# Mutating a nanobody against a Rhodobacterales CVNH domain

## The starting design and its site

The starting design was a nanobody (VHH), modelled with its CDR2 lying along a strand of the target, a CVNH domain-containing protein from Rhodobacterales. All structures and outcomes here were computed, and none was measured by experiment.

Target sequence: MQRIAMVLFAALAGSAHADGFGFETPSGNIYCNGHLQGGAVVSCSIVVRNGPVARPKPASCAGTWGHSFTVSETGPARMECLGKPPRRVGYTDKAPYGVTGEFGRITCQSERTGFQCRNASGHGFFLSRRKQTLF

Starting nanobody: QVQLQESGGGLVQAGGSLRLSCAASGSIGGVHRVDWDRQAPGKQRELVATIYSSGIKLYADSVKGRFTISRDNAKNTVYLQMNSLKPEDTAVYYCNAAFPITADEYEHYWGQGTQVTVSS

The predicted pose of the binder on its target:
């Protein structure tokens, strides 16, 4: 799975957006992708974690839980059920520590302490090895 | 190849504004991203702002809310609007453009820099 191509290939099941993206935190332990066209969406996954999950695993999730989080421009963020544990992707684009990114009406901040996204409704998530929250 | 030329630097009082331009000799339509970096004497070069071809924008937390990056494809120019300037913003400002070679390799082009000096 290629860095930029992951977004394009992830859109192959439906319409591909020209504005697809992918990036990772400097260590590569957290990576994100999504699109801007049709309303921004940011999905982030953490590979290695050792803290509690933000929400209990639902009975409907037969797979991996606690690793993937998605937020749109409005409304609550959500956790995703994955078929397999996430693996490092190796995106070329980085979110350096001390940087804020604007993805439509979603803002994401990269800090040594963790990675956070927040939408226009004030909802989002915070991810680090030891802590994760939905808010 | 693409050549980049920064302009718009100068001396300004604290609280003032400047607009930097990064003009390209060729089309920037195929660019992946354009960065503004800055370097003050004795300091490491730091990222100030980025604009991606997708329209995603990044800002260093030290400038967020004060600086705005934008591009004008018809003029092959990327701008950095700098408002509410502080003495700490004093630096040489550089633009650089990354053009894709492959899916995960980029060729980088750099300008020569423009000095910004903010007096207190």
């Amino acid at each position: 799975m290629q860095r930029i191509a992951m977004v394009l290939f992830a859109a192959l099941a439906g319409s591909a957006h020209a504005d697809g993206f992918g990036f990772e935190t400097p260590s590569g332990n957290i990576y994100c992708n999504g699109h801007l066209q049709g309303g921004a969406v940011v999905s982030c996954s953490i590979v290695v974690r050792n803290g509690p999950v933000a929400r209990p695993k639902p009975a409907s999730c037969a797979g991996t839980w606690g690793h993937s989080f998605t937020v749109s421009e409005t409304g609550p963020a959500r956790m995703e059920c994955l078929g397999k544990p996430p693996r490092r992707v190796g995106y070329t684009d980085k979110a350096p520590y001390g940087v804020t990114g604007e993805f439509g009406r979603i803002t994401c901040q990269s800090e040594r302490t963790g990675f956070q996204c927040r939408n226009a409704s004030g909802h989002g998530f915070f991810l680090s090895r030891r802590k994760q929250t939905l808010f | 190849q693409v050549q980049l030329q920064e302009s718009g630097g100068g001396l300004v009082q604290a609280g003032g504004s400047l607009r930097l331009s990064c003009a390209a000799s060729g089309s920037i339509g195929g660019v992946h991203r354009v960065d503004w970096d800055r370097q003050a004497p004795g300091k490491q070069r730091e990222l100030v702002a980025t604009i991606y071809s997708s329209g995603i924008k990044l800002y260093a937390d030290s400038v967020k809310g004060r600086f705005t990056i934008s591009r004008d494809n018809a003029k092959n120019t990327v701008y950095l609007q700098m408002n509410s300037l502080k003495p700490e913003d004093t630096a040489v400002y550089y633009c650089n453009a990354a053009f894709p070679i492959t899916a995960d390799e980029y060729e980088h082009y750099w300008g020569q820099g423009t000095q910004v000096t903010v007096s207190s």

Residues are numbered sequentially along each chain, without an antibody numbering scheme. The binder's K57, Y59 and D61 made backbone-to-backbone hydrogen bonds with the target's E102, T100 and G98, respectively. Along this seam, binder L58 rested on target V99, and binder K64 on target T100. Binder I56 sat against a hydrophobic patch formed by the target's F21, L36 and F103.

A second group of contacts centred on D93, in a target loop. It received a hydrogen bond from binder H32, a salt bridge from R33 and packing from Y52. Next to it, target T92 lay against Y106 of CDR3.

Each round mutated the template, meaning the best design so far, and was compared with it.

## The D93 loop and the paired strand

Round 1, R33Q vs. the template: predicted binding was far weaker. The CDR1 arginine had formed a salt bridge with target D93, and with glutamine the nanobody could not be placed reliably. Glutamine can donate hydrogen bonds but is shorter and neutral, so the charge pair was probably an important anchor. R33 stayed.

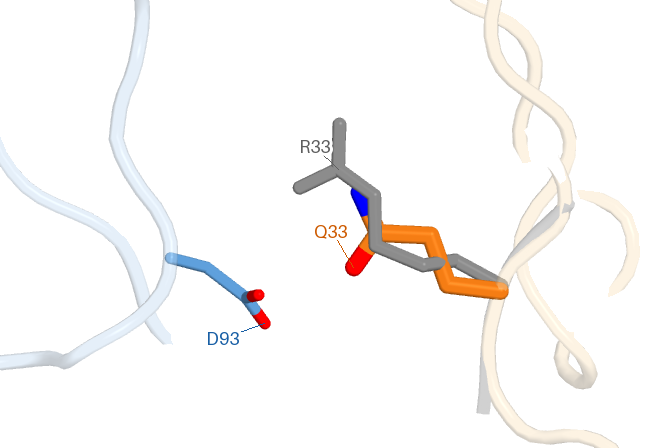
R33Q laid onto the template's pose near target D93, with the old side chain in gray, the new one in orange and target residues in blue. Each close-up shows one of several predicted models, with close polar atoms joined by dashes; the description keeps to bonds found in a majority of the models.

In round 2, benchmarked against the template, the Y59W variant ranked lower for predicted binding. This CDR2 position kept its backbone bond to target T100 and its packing against E102, and the larger ring now also leaned on T100. The pose shifted, however. Binder D61 lost its packing against target V99 and its bond to the T100 backbone, while binder K64 came away from T100. The indole seemed to gain its contact at its neighbours' expense, and tyrosine was retained.

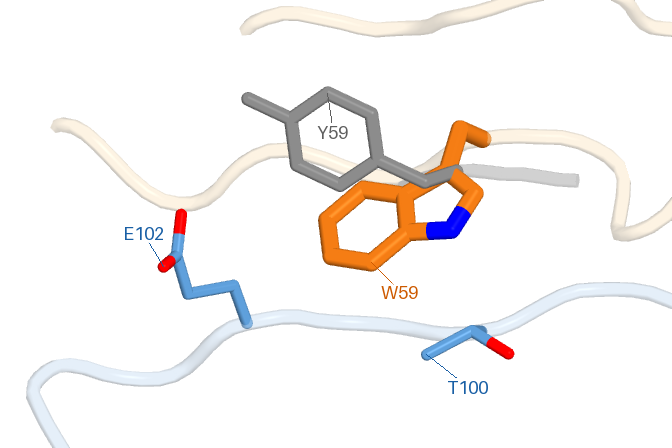
Y59W with target residues T100 and E102.

Round 3 tested K57H/Y59A, and the computed outcome was a greatly destabilized complex. Both CDR2 positions had bonded to the target strand through their backbones, and the variant had no dependable pose. Histidine and alanine can make the same backbone bonds, so the side chains probably mattered too, perhaps through the tyrosine's packing against target E102 or the lysine's charge near an acidic surface. The two effects could not be separated, and neither mutation was kept.

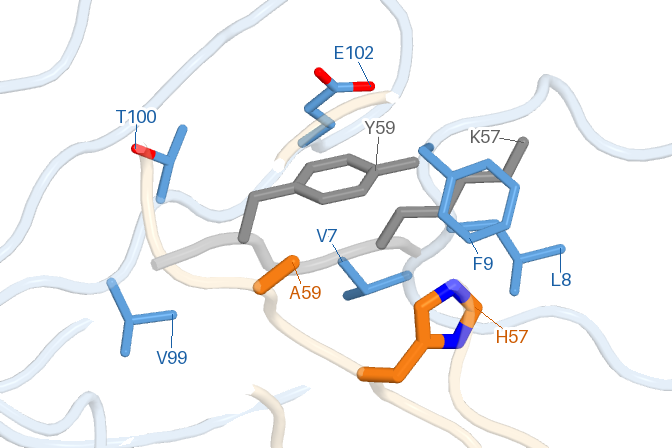
K57H/Y59A with target residues including V99, T100 and E102.

Round 4's Y59D/Y106F variant was predicted to leave the binder much less able to bind the target. Binder Y59 had rested against target E102, and Y106 against target T92, but no trustworthy arrangement emerged afterwards. Aspartate would replace a ring with a negative charge beside a glutamate, which seemed more disruptive than removing a hydroxyl at 106, although neither change was tested alone. The template stood.

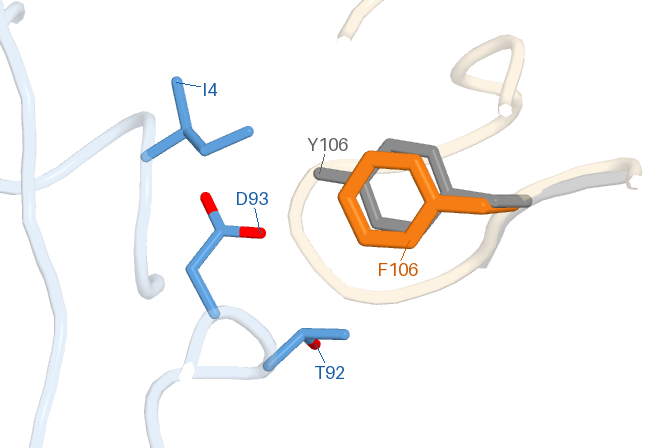
Y106F laid onto the template's pose, with target I4, T92 and D93.

## CDR2 and CDR3 at the target's loops

In round 5, predicted affinity following Y52G turned out far lower. The CDR2 tyrosine had packed against target D93, and without it the binding mode became uncertain. Glycine removes the whole side chain and loosens the backbone, and either effect could have undermined the contacts around D93. The mutation was dropped.

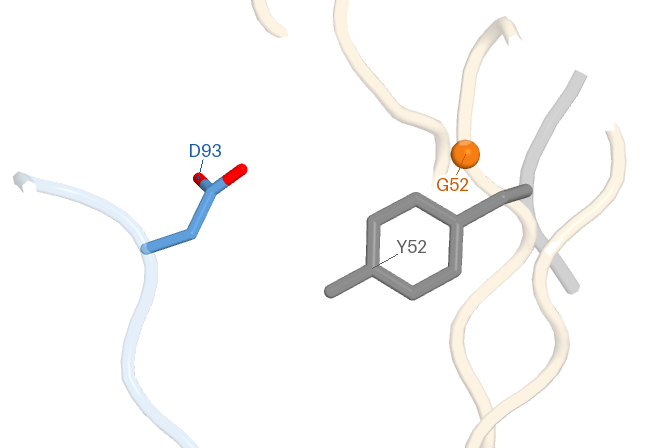
Y52G with target residue D93.

For Y52T/Y106F, in round 6, the model expected binding to fall steeply. The two tyrosines had contacted target D93 and T92, respectively, and the variant could not be positioned with confidence. Together with round 5, this suggested that a small residue could not replace the ring at 52, though Y106F may have contributed. The starting design remained the template.

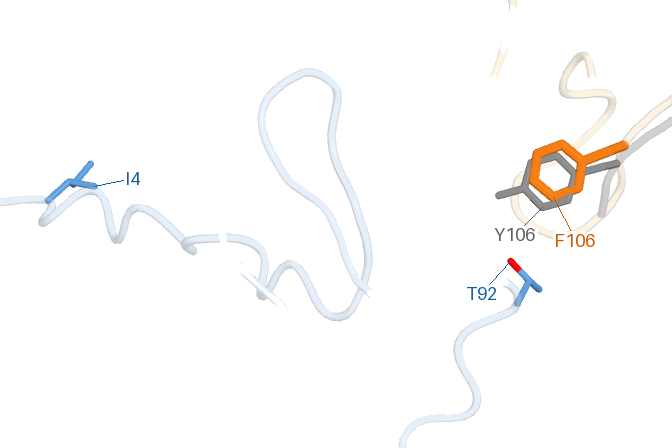
Y106F with target residues I4 and T92.

Round 7, S54T/D104R vs. the template: predicted binding was stronger. In CDR2, serine had grazed target D19 and L36, and threonine added only a light touch on G20. In CDR3, aspartate had just reached target T92, whereas arginine hydrogen-bonded to the backbone of target G90. Trading a negative charge for a long, positive side chain plausibly suited the loop carrying D93, but the gain belonged to the pair. Both mutations entered the template.

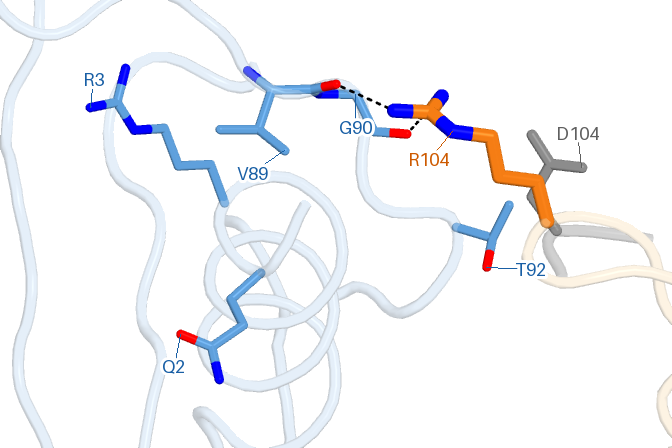
D104R with target residues including V89, G90 and T92.

## CDR2 along the hydrophobic patch and the strand

In round 8, benchmarked against the template, the I56L/L58F variant ranked far lower for predicted binding. Binder I56 had fitted against target F21, L36 and F103, and L58 against target V99. The variant gave no reliable pose. Both replacements were still hydrophobic, so shape was the likelier problem, whether from altered branching at 56 or extra bulk at 58. Neither was adopted.

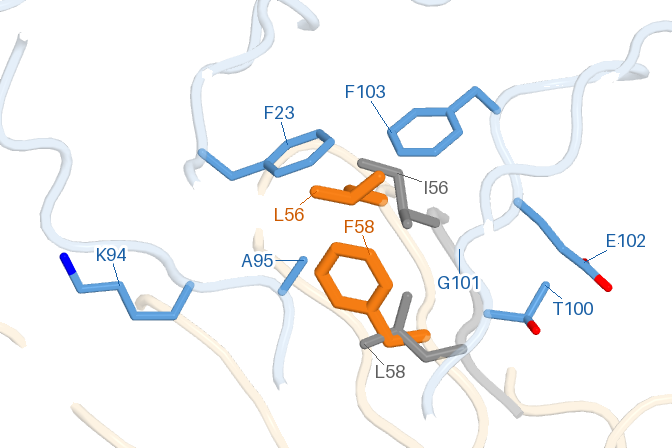
I56L/L58F with target residues including K94, T100, E102 and F103.

Round 9 tested T54A/Y59W, and the modelled outcome was a much less stable complex. Alanine lost the threonine's faint contacts with target D19 and G20 and only brushed L36. Tryptophan again kept the backbone bond and lay against target T100 and E102, while binder K64 again lost its contact with T100. The drop was larger than for Y59W alone on the earlier template, hinting that shrinking position 54 carried its own cost. The template did not change.

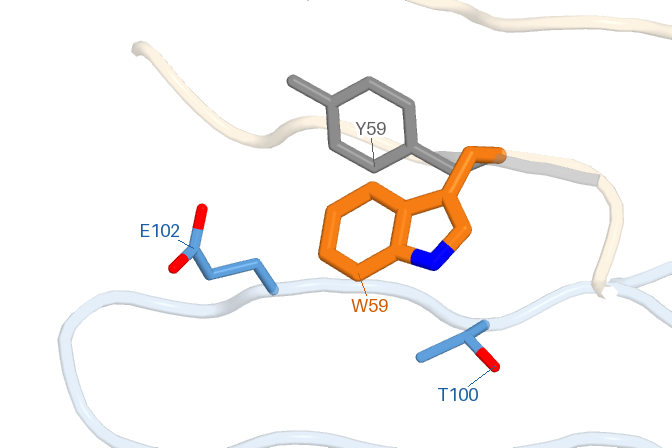
Y59W beside target T100 and E102.

Round 10's Y59E/R104S variant was expected to leave the nanobody far less able to bind. The tyrosine had packed against target E102 and the arginine had bonded to target G90, but the new complex was too uncertain to assign contacts. Both mutations made the binder more negative against an acidic site, so repulsion was a reasonable explanation, alongside loss of the ring. Both were discarded.

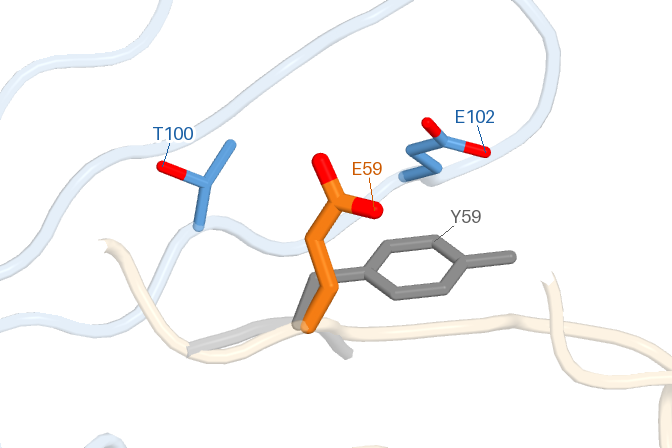
Y59E laid onto the template's pose, with target T100 and E102.

In round 11, computed affinity following T54V turned out higher. Threonine had only skimmed target D19, G20 and L36, while valine packed against D19. The two side chains are nearly the same size, with a methyl replacing a hydroxyl, so this spot appeared to prefer a branched, nonpolar surface. The gain came even though binder R104 lost its bond to target G90, suggesting that this bond was dispensable. V54 was carried forward.

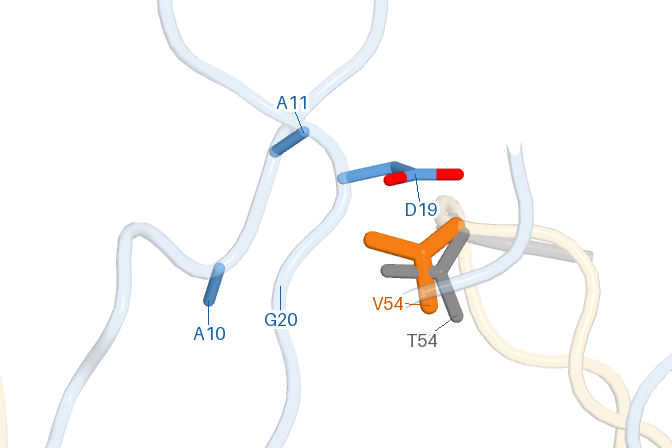
T54V with target A10, A11, D19 and G20, the old binder laid onto the new pose.

For K57N, in round 12, the model expected binding to fall sharply. Lysine's backbone had bonded to target E102, and the asparagine variant had no convincing placement. That contact alone did not explain the result, since asparagine offers the same backbone groups. Loss of positive charge, or asparagine's weaker preference for strands, might have been responsible. K57 stayed.

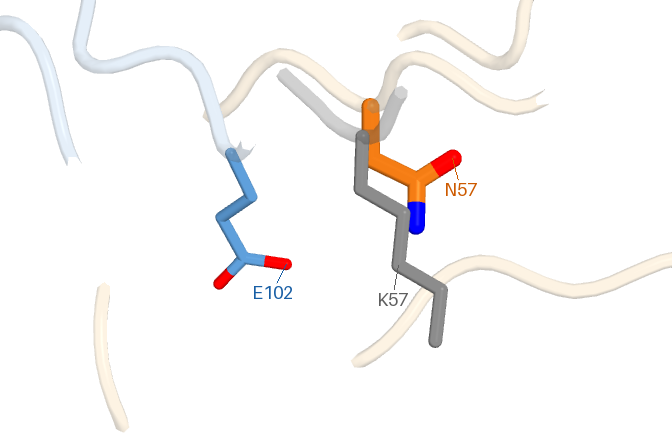
K57N with target residue E102.

Round 13, I56P vs. the template: modelled binding was stronger. Proline covered the same target residues as isoleucine, F21, L36 and F103, and binder H32 gained packing against target D93. Because proline restricts the backbone, it may have held CDR2 in a suitable shape while still presenting a nonpolar face to the patch. P56 joined the template.

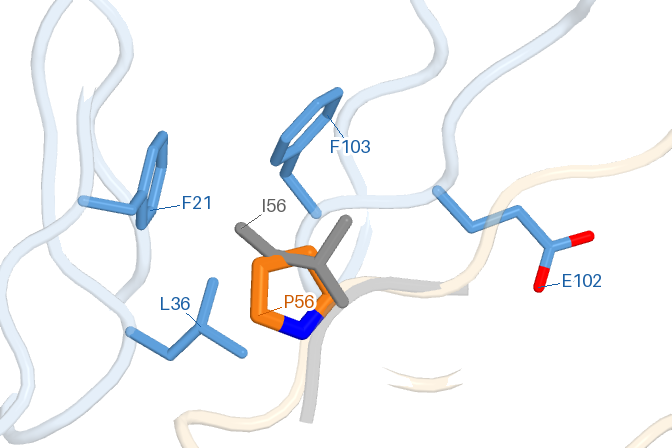
I56P with target residues F21, L36, E102 and F103.

## Side chains around target V99, T92 and D93

In round 14, benchmarked against the template, the L58V/P100R variant ranked lower for predicted binding. Valine still rested on target V99. In CDR3, the binder's P100 had made no steady contact, and arginine only grazed target T92 and D93, while binder Y106 gained packing and a hydrogen bond with T92. These added contacts did not explain the decline. A smaller side chain at 58 or a looser CDR3 could have outweighed them, and the pair was set aside.

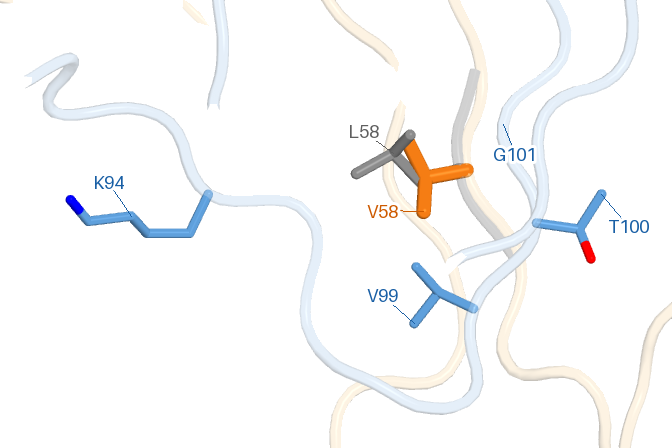
L58V with target residues K94, V99, T100 and G101.

Round 15 tested Y52F/S53R, and the computed outcome was a complex of about the same stability. Phenylalanine packed against target D93 as tyrosine had, and neither serine nor arginine at 53 made a steady contact. Binder Y106 gained packing against target T92 as R104 lost it. The ring at 52 seemed to matter more than its hydroxyl, although the two mutations could have offset each other. The template was kept.

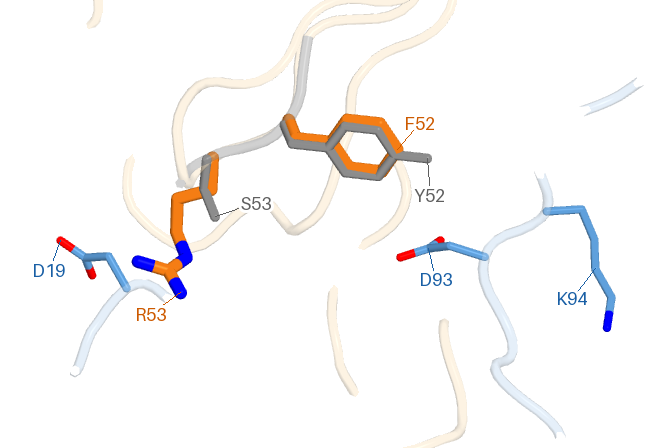
Y52F/S53R with target residues D19, D93 and K94.

## The whole interface

The best design was the template set in round 13. It carried S54V/I56P/D104R and ranked far above the starting design for predicted binding.

Final nanobody: QVQLQESGGGLVQAGGSLRLSCAASGSIGGVHRVDWDRQAPGKQRELVATIYSVGPKLYADSVKGRFTISRDNAKNTVYLQMNSLKPEDTAVYYCNAAFPITAREYEHYWGQGTQVTVSS

Its confidently modelled interface preserved the strand pairing and the contacts around target D93. Binder K64 also formed a salt bridge with target E102, and R104 lay against target T92.

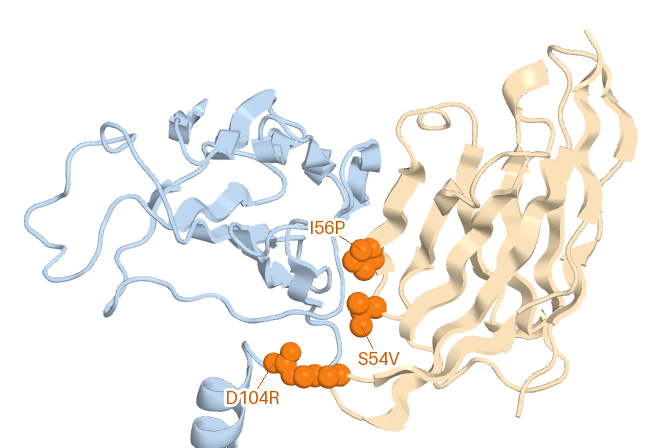
The final complex, with the target in pale blue, the binder in pale orange and the side chains of S54V/I56P/D104R as orange spheres.

The predictions favored a binder that held two sites together. At target D93, they favored arginine at binder position 33 and an aromatic ring at 52, with H32 alongside. Along the target strand from G98 to E102, they favored backbone pairing supported by lysine at 57, leucine at 58 and tyrosine at 59. Framework residues D61 and K64 also made contacts there but were never mutated. Compact nonpolar residues suited the CDR2 turn, with valine at 54 and proline at 56 on the hydrophobic patch. Arginine at 104 was favored too, though it was only tested in pairs.

The predictions argued against removing the charge at 33 or 57, stripping the ring from 52, or enlarging 59 to tryptophan. On the weaker evidence of paired mutations, they also disfavored small or acidic residues at 59 and a change of size at 58. Additional contacts did not by themselves mean better predicted binding.